# Fitting a minibinder to the helices of LafD

How can a small protein cover an oily surface that has charges scattered through it? This site on LafD, from Vibrio, mixes leucines and aromatic rings with acidic and basic side chains. Burying nonpolar surface is usually favorable, while burying an unpaired charge is costly.

The target sequence is: MESSPKVTSALLKRLTTCIEQATEQQNWDALKQLDMTMGNILRSHPNCLTERALRPDIEQLKLVHRKAFCALKKAACELEKKLENMQSEQERAQAYQLAMTMEY

The starting binder, with 79 residues and two helices facing the target, is: MLEFFSYLIKLLRRLRAGQKFFRKAAKLADDDDDDDDDDDDDDDDDEDDEAVIKKLEKVYKRFAKYNEKRERSFFLQRQ

Predicted starting complex, target first:
């Protein structure tokens, strides 16, 4: 009697590769969809997380998911810096305008 | 650009929830090799990530308020 899980090593490896590609391409929409797909699969088949045969594949998937989070964090921090620079330019322009209207 | 910033922050929250799911699953797969007194020593990574997300959320809220005030002030000046 076979008791193979529905989640296979090939499926986990494909998810891992797709997440790596989305991260490298900075394709955040794809990463969002892949995260949702991964969550649905793991939630539907929780036994795959404890299956010894799948453990190396699960660890690799966990690793690339972490790398994707770190890449996204870096992208968000870079955008934060751009917003800070834009705000600083606007504050200087506003100070110039105020100084021009305050006649000394 | 502010809408995209909000999108990236929300995605960070989703991925972090996924990471917490993996951590819970790893705990269920645990053998007997763990030190049972050191549950708090792995919180540094979680705390750092949570702190970054909280900082980014505060920055977003600050910019959203700033844009609202600018729009209100600009409208009054054009009267």
């Amino acid at each position: 009697m076979e008791s193979s899980p529905k989640v296979t090593s090939a499926l986990l490896k494909r998810l891992t590769t797709c997440i790596e590609q989305a991260t490298e391409q900075q394709n955040w929409d794809a990463l969002k969809q892949l995260d949702m797909t991964m969550g649905n699969i793991l939630r539907s088949h929780p036994n795959c997380l404890t299956e010894r045969a799948l453990r190396p594949d699960i660890e690799q998937l966990k690793l690339v998911h972490r790398k994707a989070f770190c890449a996204l964090k870096k992208a968000a921090c870079e955008l934060e810096k751009k917003l800070e620079n834009m705000q600083s330019e606007q504050e200087r322009a506003q100070a110039y305008q105020l100084a021009m209207t305050m006649e000394y | 650009m502010l809408e995209f910033f909000s999108y990236l922050i929300k995605l960070l929250r989703r991925l972090r929830a996924g990471q917490k799911f993996f951590r819970k699953a790893a705990k269920l797969a645990d053998d007997d090799d763990d030190d049972d007194d050191d549950d708090d020593d792995d919180d540094d990574d979680d705390e750092d990530d949570e702190a970054v997300i909280k900082k980014l959320e505060k920055v977003y809220k600050r910019f959203a308020k700033y844009n609202e005030k600018r729009e209100r002030s600009f409208f009054l000046q054009r009267q």

All structures and effects here come from computer modelling, and none is measured. Each design is compared with the baseline, the best design so far. Substituted residues always belong to the binder, and the partners they touch belong to the target.

## F5Q, L12Y, F22W and A25G

Q: In the binder's first helix, Phe5 rests on the target's Leu79, Glu80 and Leu83, and Leu12 on Phe69, Leu72 and Lys73. Phe22 lies among Met38, Leu42, Leu61, Lys62 and His65, while Ala25 meets Leu49. What happens when all four change?

A: Predicted affinity is much lower, and no reliable complex emerges. Added polarity, larger rings and a helix-loosening glycine could each contribute. The start remains the baseline.

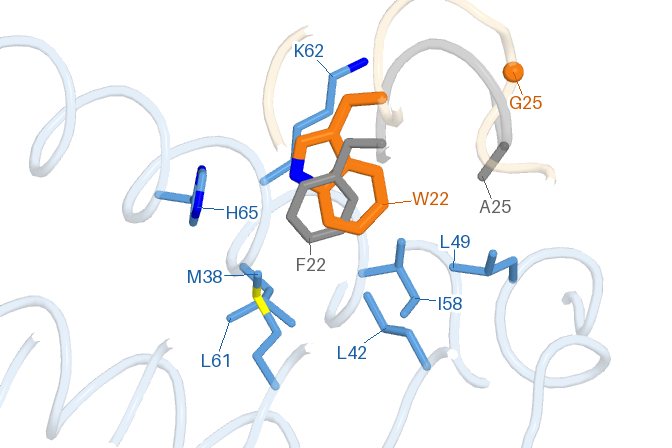
F22W and A25G near target Met38, Leu42, Leu49 and His65, with old side chains gray, new ones orange and target residues blue. These views use one predicted model apiece and draw its polar contacts as dashes; the text counts only contacts that most of the models share.

## M1D, Y7F and Q19I

Q: Binder Met1 touches the target's Leu79, Leu83 and Met86, Tyr7 hydrogen-bonds to Asp29, and Gln19 leans on Phe69. How do these substitutions fare?

A: They are predicted to be harmless, and the baseline stays. Asp1 only grazes the target, Phe7 settles against Trp28, Asp29 and Lys32, and Ile19 meets Arg66 and Phe69. New packing may offset the lost hydrogen bond.

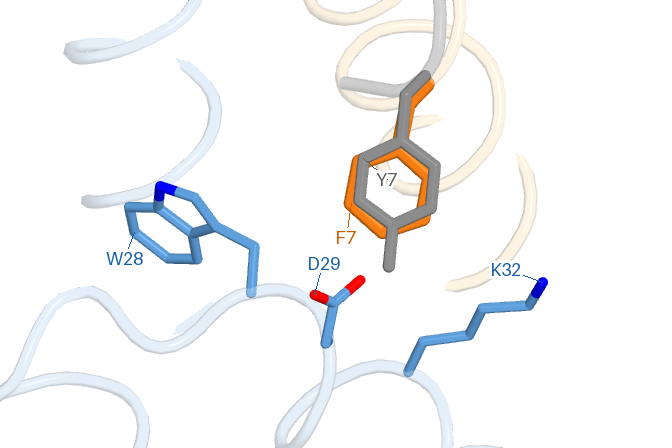
Y7F beside target Trp28, Asp29 and Lys32.

## Y7N, R62M and Y66E

Q: Binder Tyr7 bonds to target Asp29. In the second helix, Arg62 forms a salt bridge with Glu84, and Tyr66 brushes Gln87, Gln90, Glu91 and Gln94. What does replacing them do?

A: Predicted affinity hardly moves, so the baseline stands. Asn7 has no steady partner, and Met62 and Glu66 merely skim target Gln87. Both polar links seem dispensable, perhaps because water competes for them.

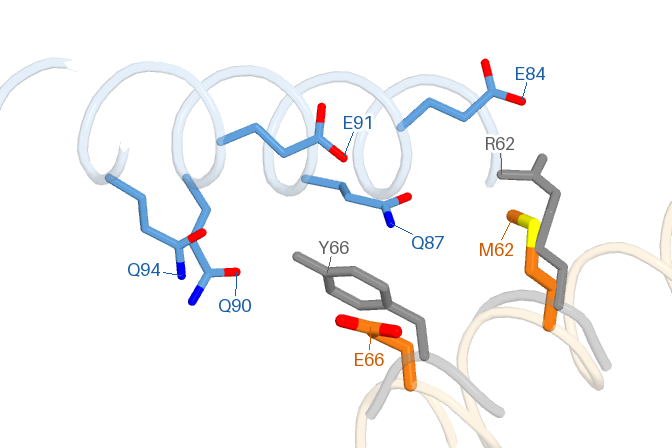
Y66E and R62M near target Glu84, Gln87 and Glu91.

## G18A, F22L, F63L and Y66F

Q: Binder Gly18 scarcely reaches target His65, and Phe22 occupies the patch around Met38 and Leu42. Phe63 covers Leu83, Glu84 and Gln87, and Tyr66 grazes the stretch from Gln87 onward. What follows from this reshaping?

A: Predicted affinity is higher, and all four substitutions enter the baseline. Phe66 now lies against target Gln87 and Glu91. Leu22 keeps Met38 and Lys62, Leu63 keeps Leu83 and Gln87, and Ala18 makes only light contact. Alanine may steady the helix and Phe66 may fit more closely, but their shares cannot be separated.

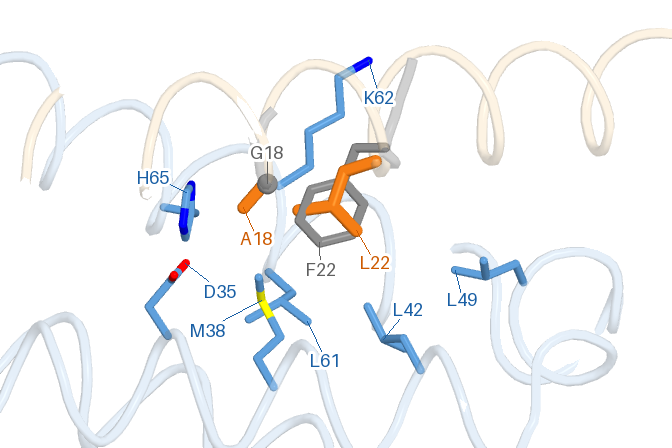
F22L and G18A near target Asp35, Met38, Lys62 and His65.

## Y7R, L12E, L15T and D30S

Q: Binder Tyr7 meets target Asp29 and Lys32, and Leu12 covers Phe69, Leu72 and Lys73. Leu15 sits among Leu31, Asp35, His65, Phe69 and Leu72, while loop residue Asp30 pairs with the target's Arg55. How does the interface respond?

A: The set is predicted to be very harmful and is dropped. No dependable binding arrangement is found, plausibly because polar groups replace two leucines on a largely nonpolar surface.

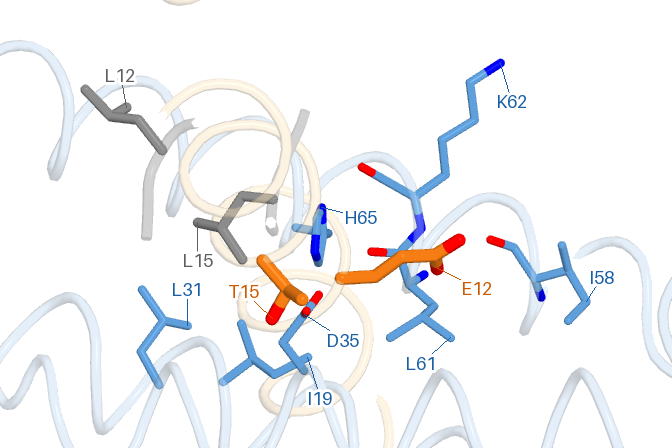
L15T and L12E, with the variant laid onto the earlier design's pose, near target Leu31, Asp35 and His65.

## F4L, L11I, L15N and F66P

Q: Binder Phe4 touches target Trp28 and Leu79, and Leu11 touches Trp28, Lys32 and Leu72. Leu15 spans Leu31 to Phe69, and Phe66 meets Gln87 and Glu91. What is the combined effect?

A: Predicted affinity is far lower, leaving the baseline in place. Asn15 hydrogen-bonds to target His65 but loses Leu31 and Asp35. Leu4 loses Trp28, Ile11 keeps its partners, and Pro66 disengages. The new bond probably cannot repay the lost packing, and proline may distort the second helix.

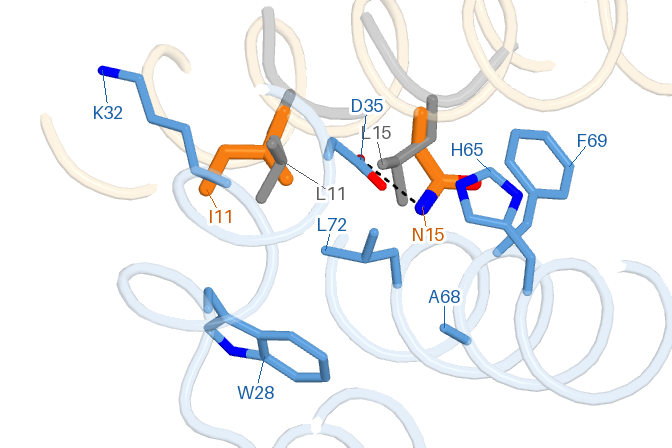
L15N and L11I near target Trp28, His65, Phe69 and Leu72.

## M1S, A18L and K55R

Q: Binder Met1 rests on target Met86, Ala18 just reaches Asp35, Met38 and His65, and Lys55 has no steady partner. What do the replacements bring?

A: The trio is predicted to be helpful and joins the baseline. Leu18 fits against target Met38, Gly39 and His65, binder Arg55 forms a salt bridge with Glu80, and Ser1 makes little contact. Leucine likely fills space that alanine leaves empty, though the charge pair may also contribute.

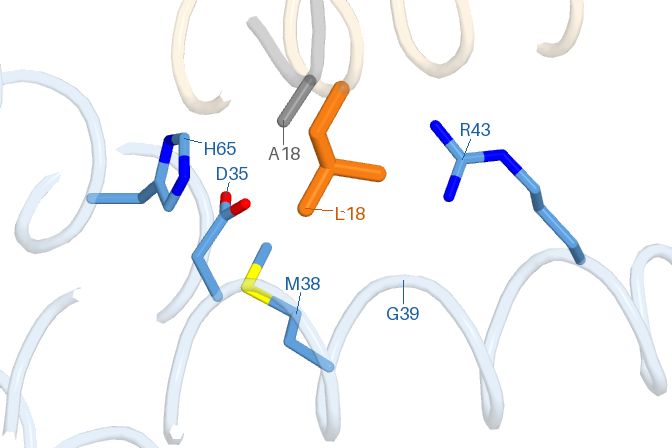
A18L near target Met38, Gly39 and His65.

## F4N, R16L and F75P

Q: Binder Phe4 lies on target Trp28 and Leu79, Arg16 skims Phe69, and Phe75 has no lasting target contact. How does this design compare?

A: Predicted affinity is about the same, and the baseline is kept. Asn4 only brushes Leu79, Leu16 still skims Phe69, and Pro75 stays clear. Binder Tyr7 now touches target Trp28, which may compensate for the missing ring.

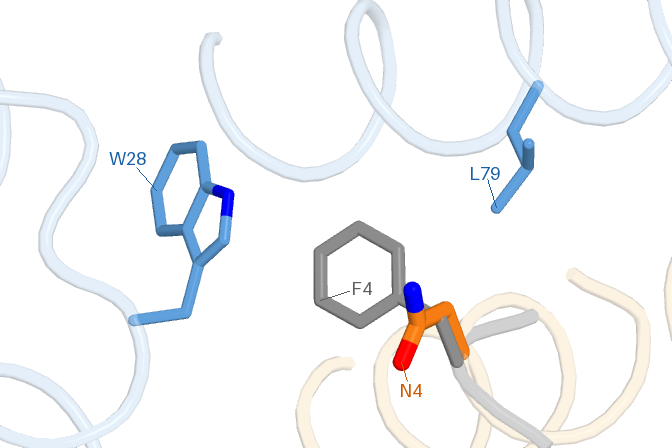
F4N beside target Trp28 and Leu79.

## S1M, L15Q and A17Y

Q: Binder Ser1 grazes target Leu79 and Leu83, and Ala17 grazes Arg43. Leu15 contacts Leu31, Asp35, His65 and Phe69. Where do these substitutions lead?

A: They lead to lower predicted affinity and are not kept. Met1 packs against target Leu79, Leu83 and Met86, but Gln15 gives up Leu31 and Asp35, and Tyr17 finds no partner. A polar amide at position 15 is the likeliest cost.

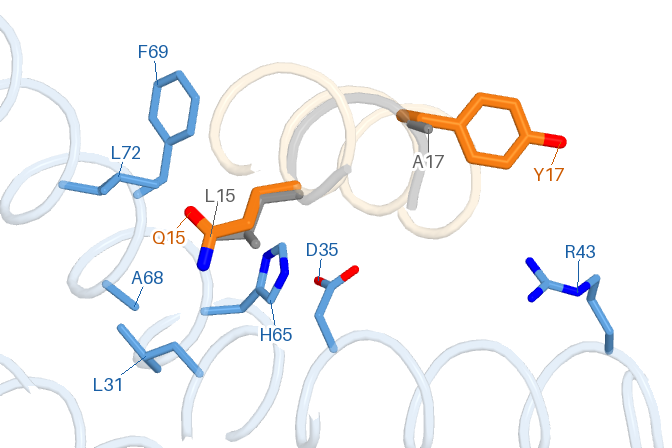
L15Q and A17Y near target Leu31, Arg43, His65 and Phe69.

## L12Y, D45N and L63F

Q: Binder Leu12 sits on target Phe69, Leu72 and Lys73, Leu63 touches Leu83 and Gln87, and Asp45 has no regular partner. What changes?

A: Predicted affinity is much lower, so the baseline holds. Tyr12 keeps the same neighbors, Phe63 keeps only Leu83, and Asn45 remains unengaged. Nearby, binder Asp49 loses its salt bridge to target Lys73, and binder Ile53 leaves Phe69. The bulky tyrosine may be nudging the second helix away.

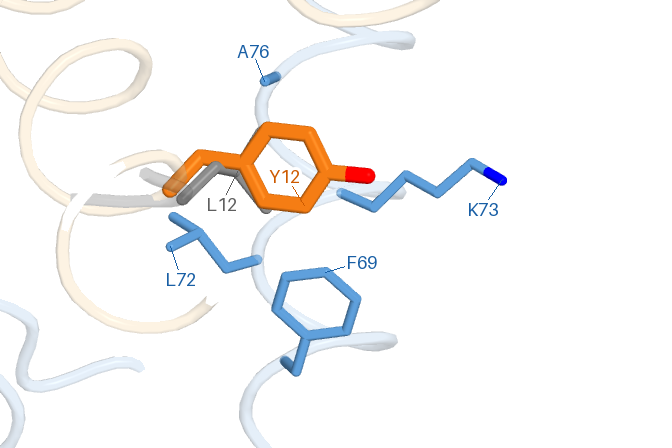
L12Y among target Phe69, Leu72, Lys73 and Ala76.

## F5I, L18I and D49N

Q: Binder Phe5 covers target Leu79, Glu80 and Leu83, and Leu18 meets Met38, Gly39 and His65. Asp49 touches Phe69 and forms salt bridges with Arg66 and Lys73. What comes of substituting close relatives?

A: The combination is predicted to be harmful and is set aside. Ile5 retains its partners, and Ile18 trades Gly39 for Asp35. Asn49 still touches Phe69, but a hydrogen bond to Lys73 replaces the salt bridges. Either the lost charge or isoleucine's poorer fit in a helix could be responsible.

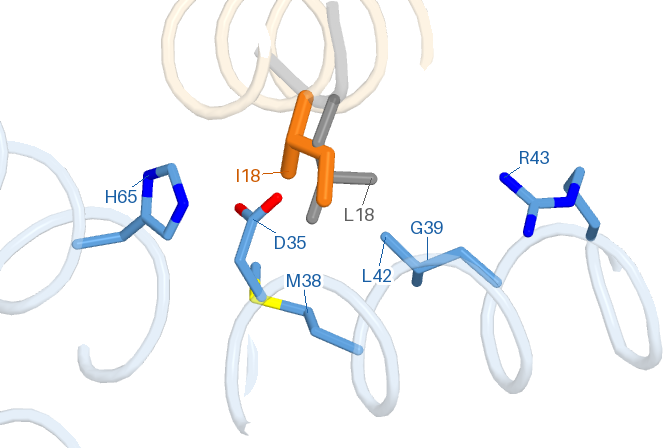
L18I near target Asp35, Met38, Gly39 and His65.

## F4L, L15K and R16W

Q: Binder Phe4 contacts target Trp28 and Leu79, Leu15 nestles by Leu31, Asp35, His65 and Phe69, and Arg16 lightly touches Phe69. How does this set perform?

A: Predicted affinity is lower, and the baseline is unchanged. Leu4 keeps only Leu79. Lys15 barely reaches Asp35, while Trp16 takes over target Leu31, Lys32, Asp35 and His65. The helix apparently shifts to keep lysine out of the leucine's former niche.

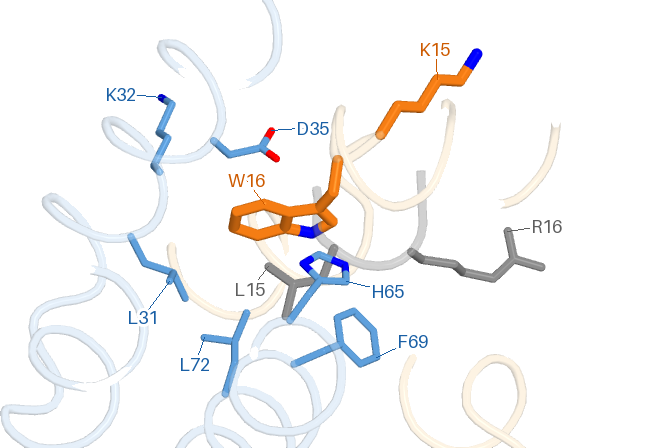
R16W and L15K, with the old binder laid onto the new pose, near target Leu31, Asp35 and His65.

## L11F, R14Y, Q19E and R55G

Q: Binder Leu11 touches target Trp28, Lys32 and Leu72, and Arg14 lies near the like-charged Lys32. Gln19 rests on His65 and Phe69, and binder Arg55 pairs with Glu80. What is the result?

A: The design is predicted to be very harmful to binding and is discarded. Phe11 adds target Leu31, Tyr14 meets Asp35 and Met36, and Glu19 pairs with Arg66, while Gly55 loses Glu80. These contacts do not readily explain so large a drop. Crowding at 11 or a helix loosened by glycine might.

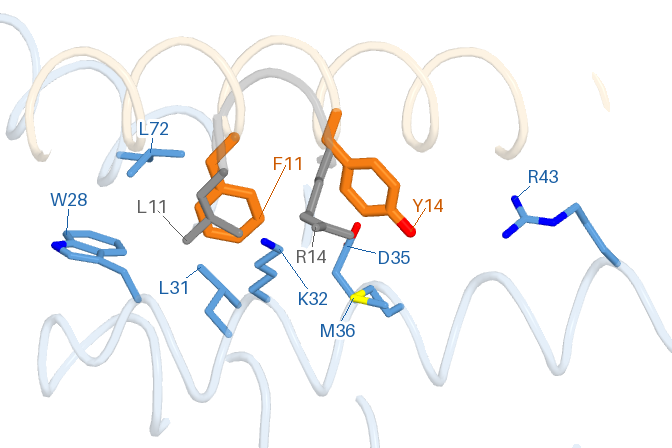
L11F and R14Y near target Trp28, Leu31, Asp35 and Met36.

## L15D, F21L, R62A and F66L

Q: Binder Leu15 borders target Leu31, Asp35, His65 and Phe69, and Phe21 covers Leu42, Arg43 and Leu49. Arg62 pairs with Glu84, and Phe66 meets Gln87, Gln90 and Glu91. What happens with smaller side chains?

A: Predicted affinity is far lower, with no trustworthy complex, and the baseline remains. Binder Asp15 is the main suspect, since it would put a negative charge in a partly oily niche beside target Asp35.

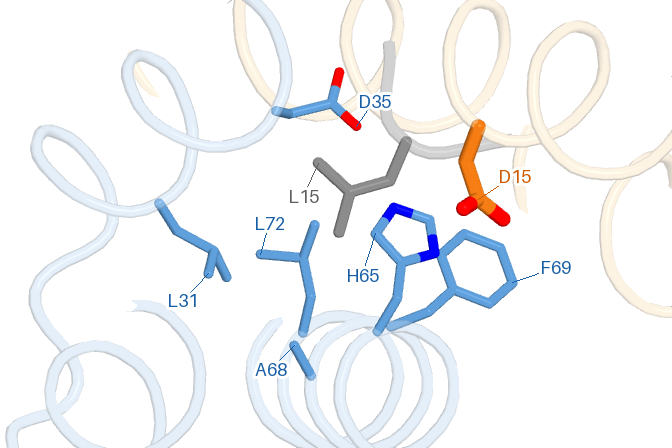
L15D near target Leu31, Asp35, His65 and Phe69.

## L11F, L12A and L22V

Q: Binder Leu11 and Leu12 share target Leu72, with Leu11 also on Trp28 and Lys32, and Leu12 on Phe69 and Lys73. Leu22 touches Leu49. How do other nonpolar residues do here?

A: They are predicted to be strongly harmful, and none is carried forward. The binder finds no convincing placement. Alanine may leave a hollow at 12 while phenylalanine crowds 11, suggesting that shape matters alongside oiliness.

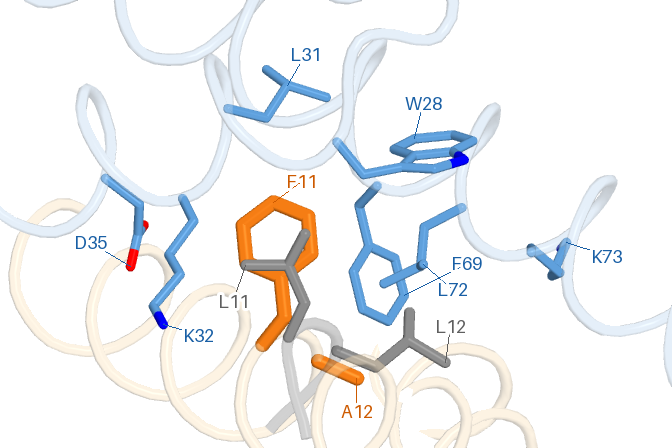
L11F and L12A near target Trp28, Phe69, Leu72 and Lys73.

## Y7F, R14E, Q19R and N67A

Q: Binder Tyr7 bonds to target Asp29, Arg14 neighbors Lys32, Gln19 lies on His65 and Phe69, and Asn67 has no steady contact. What effect do these substitutions have?

A: Predicted affinity is essentially unchanged, as is the baseline. Glu14 pairs with target Lys32 but approaches Asp35, and Arg19 sits by the like-charged Arg66, so attraction and repulsion may cancel. Phe7 packs against Trp28, Asp29 and Lys32, and Ala67 stays free.

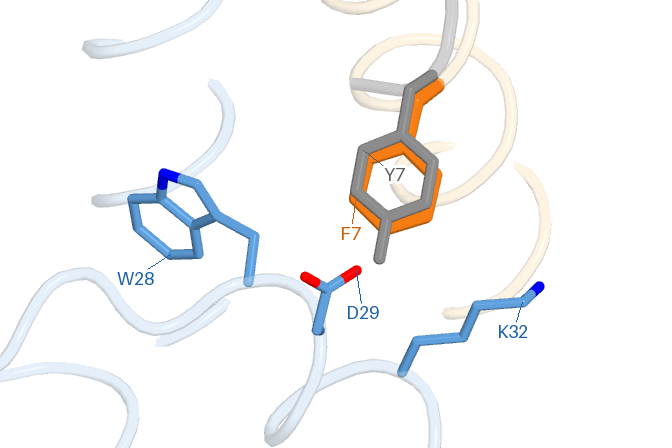
Y7F alongside target Trp28, Asp29 and Lys32.

## L8Q, Q19I and R70N

Q: Binder Leu8 touches target Trp28, Leu72 and Ala76, Gln19 meets His65 and Phe69, and Arg70 skims Gln90. How does this design fare?

A: The substitutions are predicted to be harmless but bring no gain, so the baseline stays. Gln8 loses Trp28, Ile19 keeps its neighbors, and Asn70 hydrogen-bonds to target Gln90 and Gln94. Glutamine may be long enough to preserve most of the packing at 8.

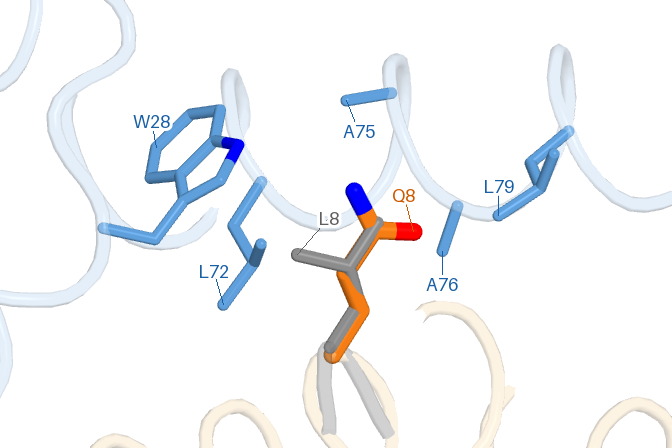
L8Q near target Trp28, Leu72 and Ala76.

## What LafD asks of a binder

The best design carries M1S, G18L, F22L, K55R, F63L and Y66F. Its predicted affinity is higher than the start's, and its interface is modelled with confidence.

Its sequence is: SLEFFSYLIKLLRRLRALQKFLRKAAKLADDDDDDDDDDDDDDDDDEDDEAVIKRLEKVYKRLAKFNEKRERSFFLQRQ

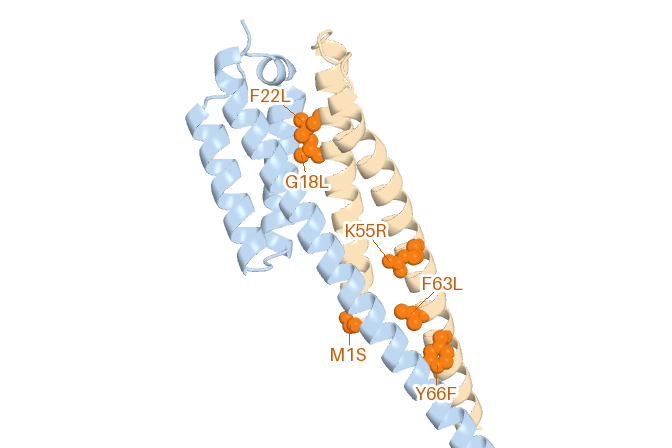
The whole final complex, with the target pale blue, the binder pale orange and side chains that differ from the start as orange spheres.

The predictions favor leucines at binder positions 11, 12 and 15, over the target surface formed by Trp28, Leu31, Phe69 and Leu72. Every design that replaces one has lower predicted affinity, although other substitutions always accompany the change. Leu18 against target Met38 and Gly39 extends this nonpolar stripe, flanked by binder Phe5 and Phe21.

On the second helix, the favored design places Asp49 by target Arg66 and Lys73, and Arg55 by target Glu80, with Leu63 and Phe66 packed around target Gln87. Binder positions 1, 4, 7, 8, 14, 19 and 62 appear more forgiving.

Above all, the predictions argue against polar or charged residues at 15, against changing the size or polarity of Leu12, and, less clearly, against extra bulk at 11.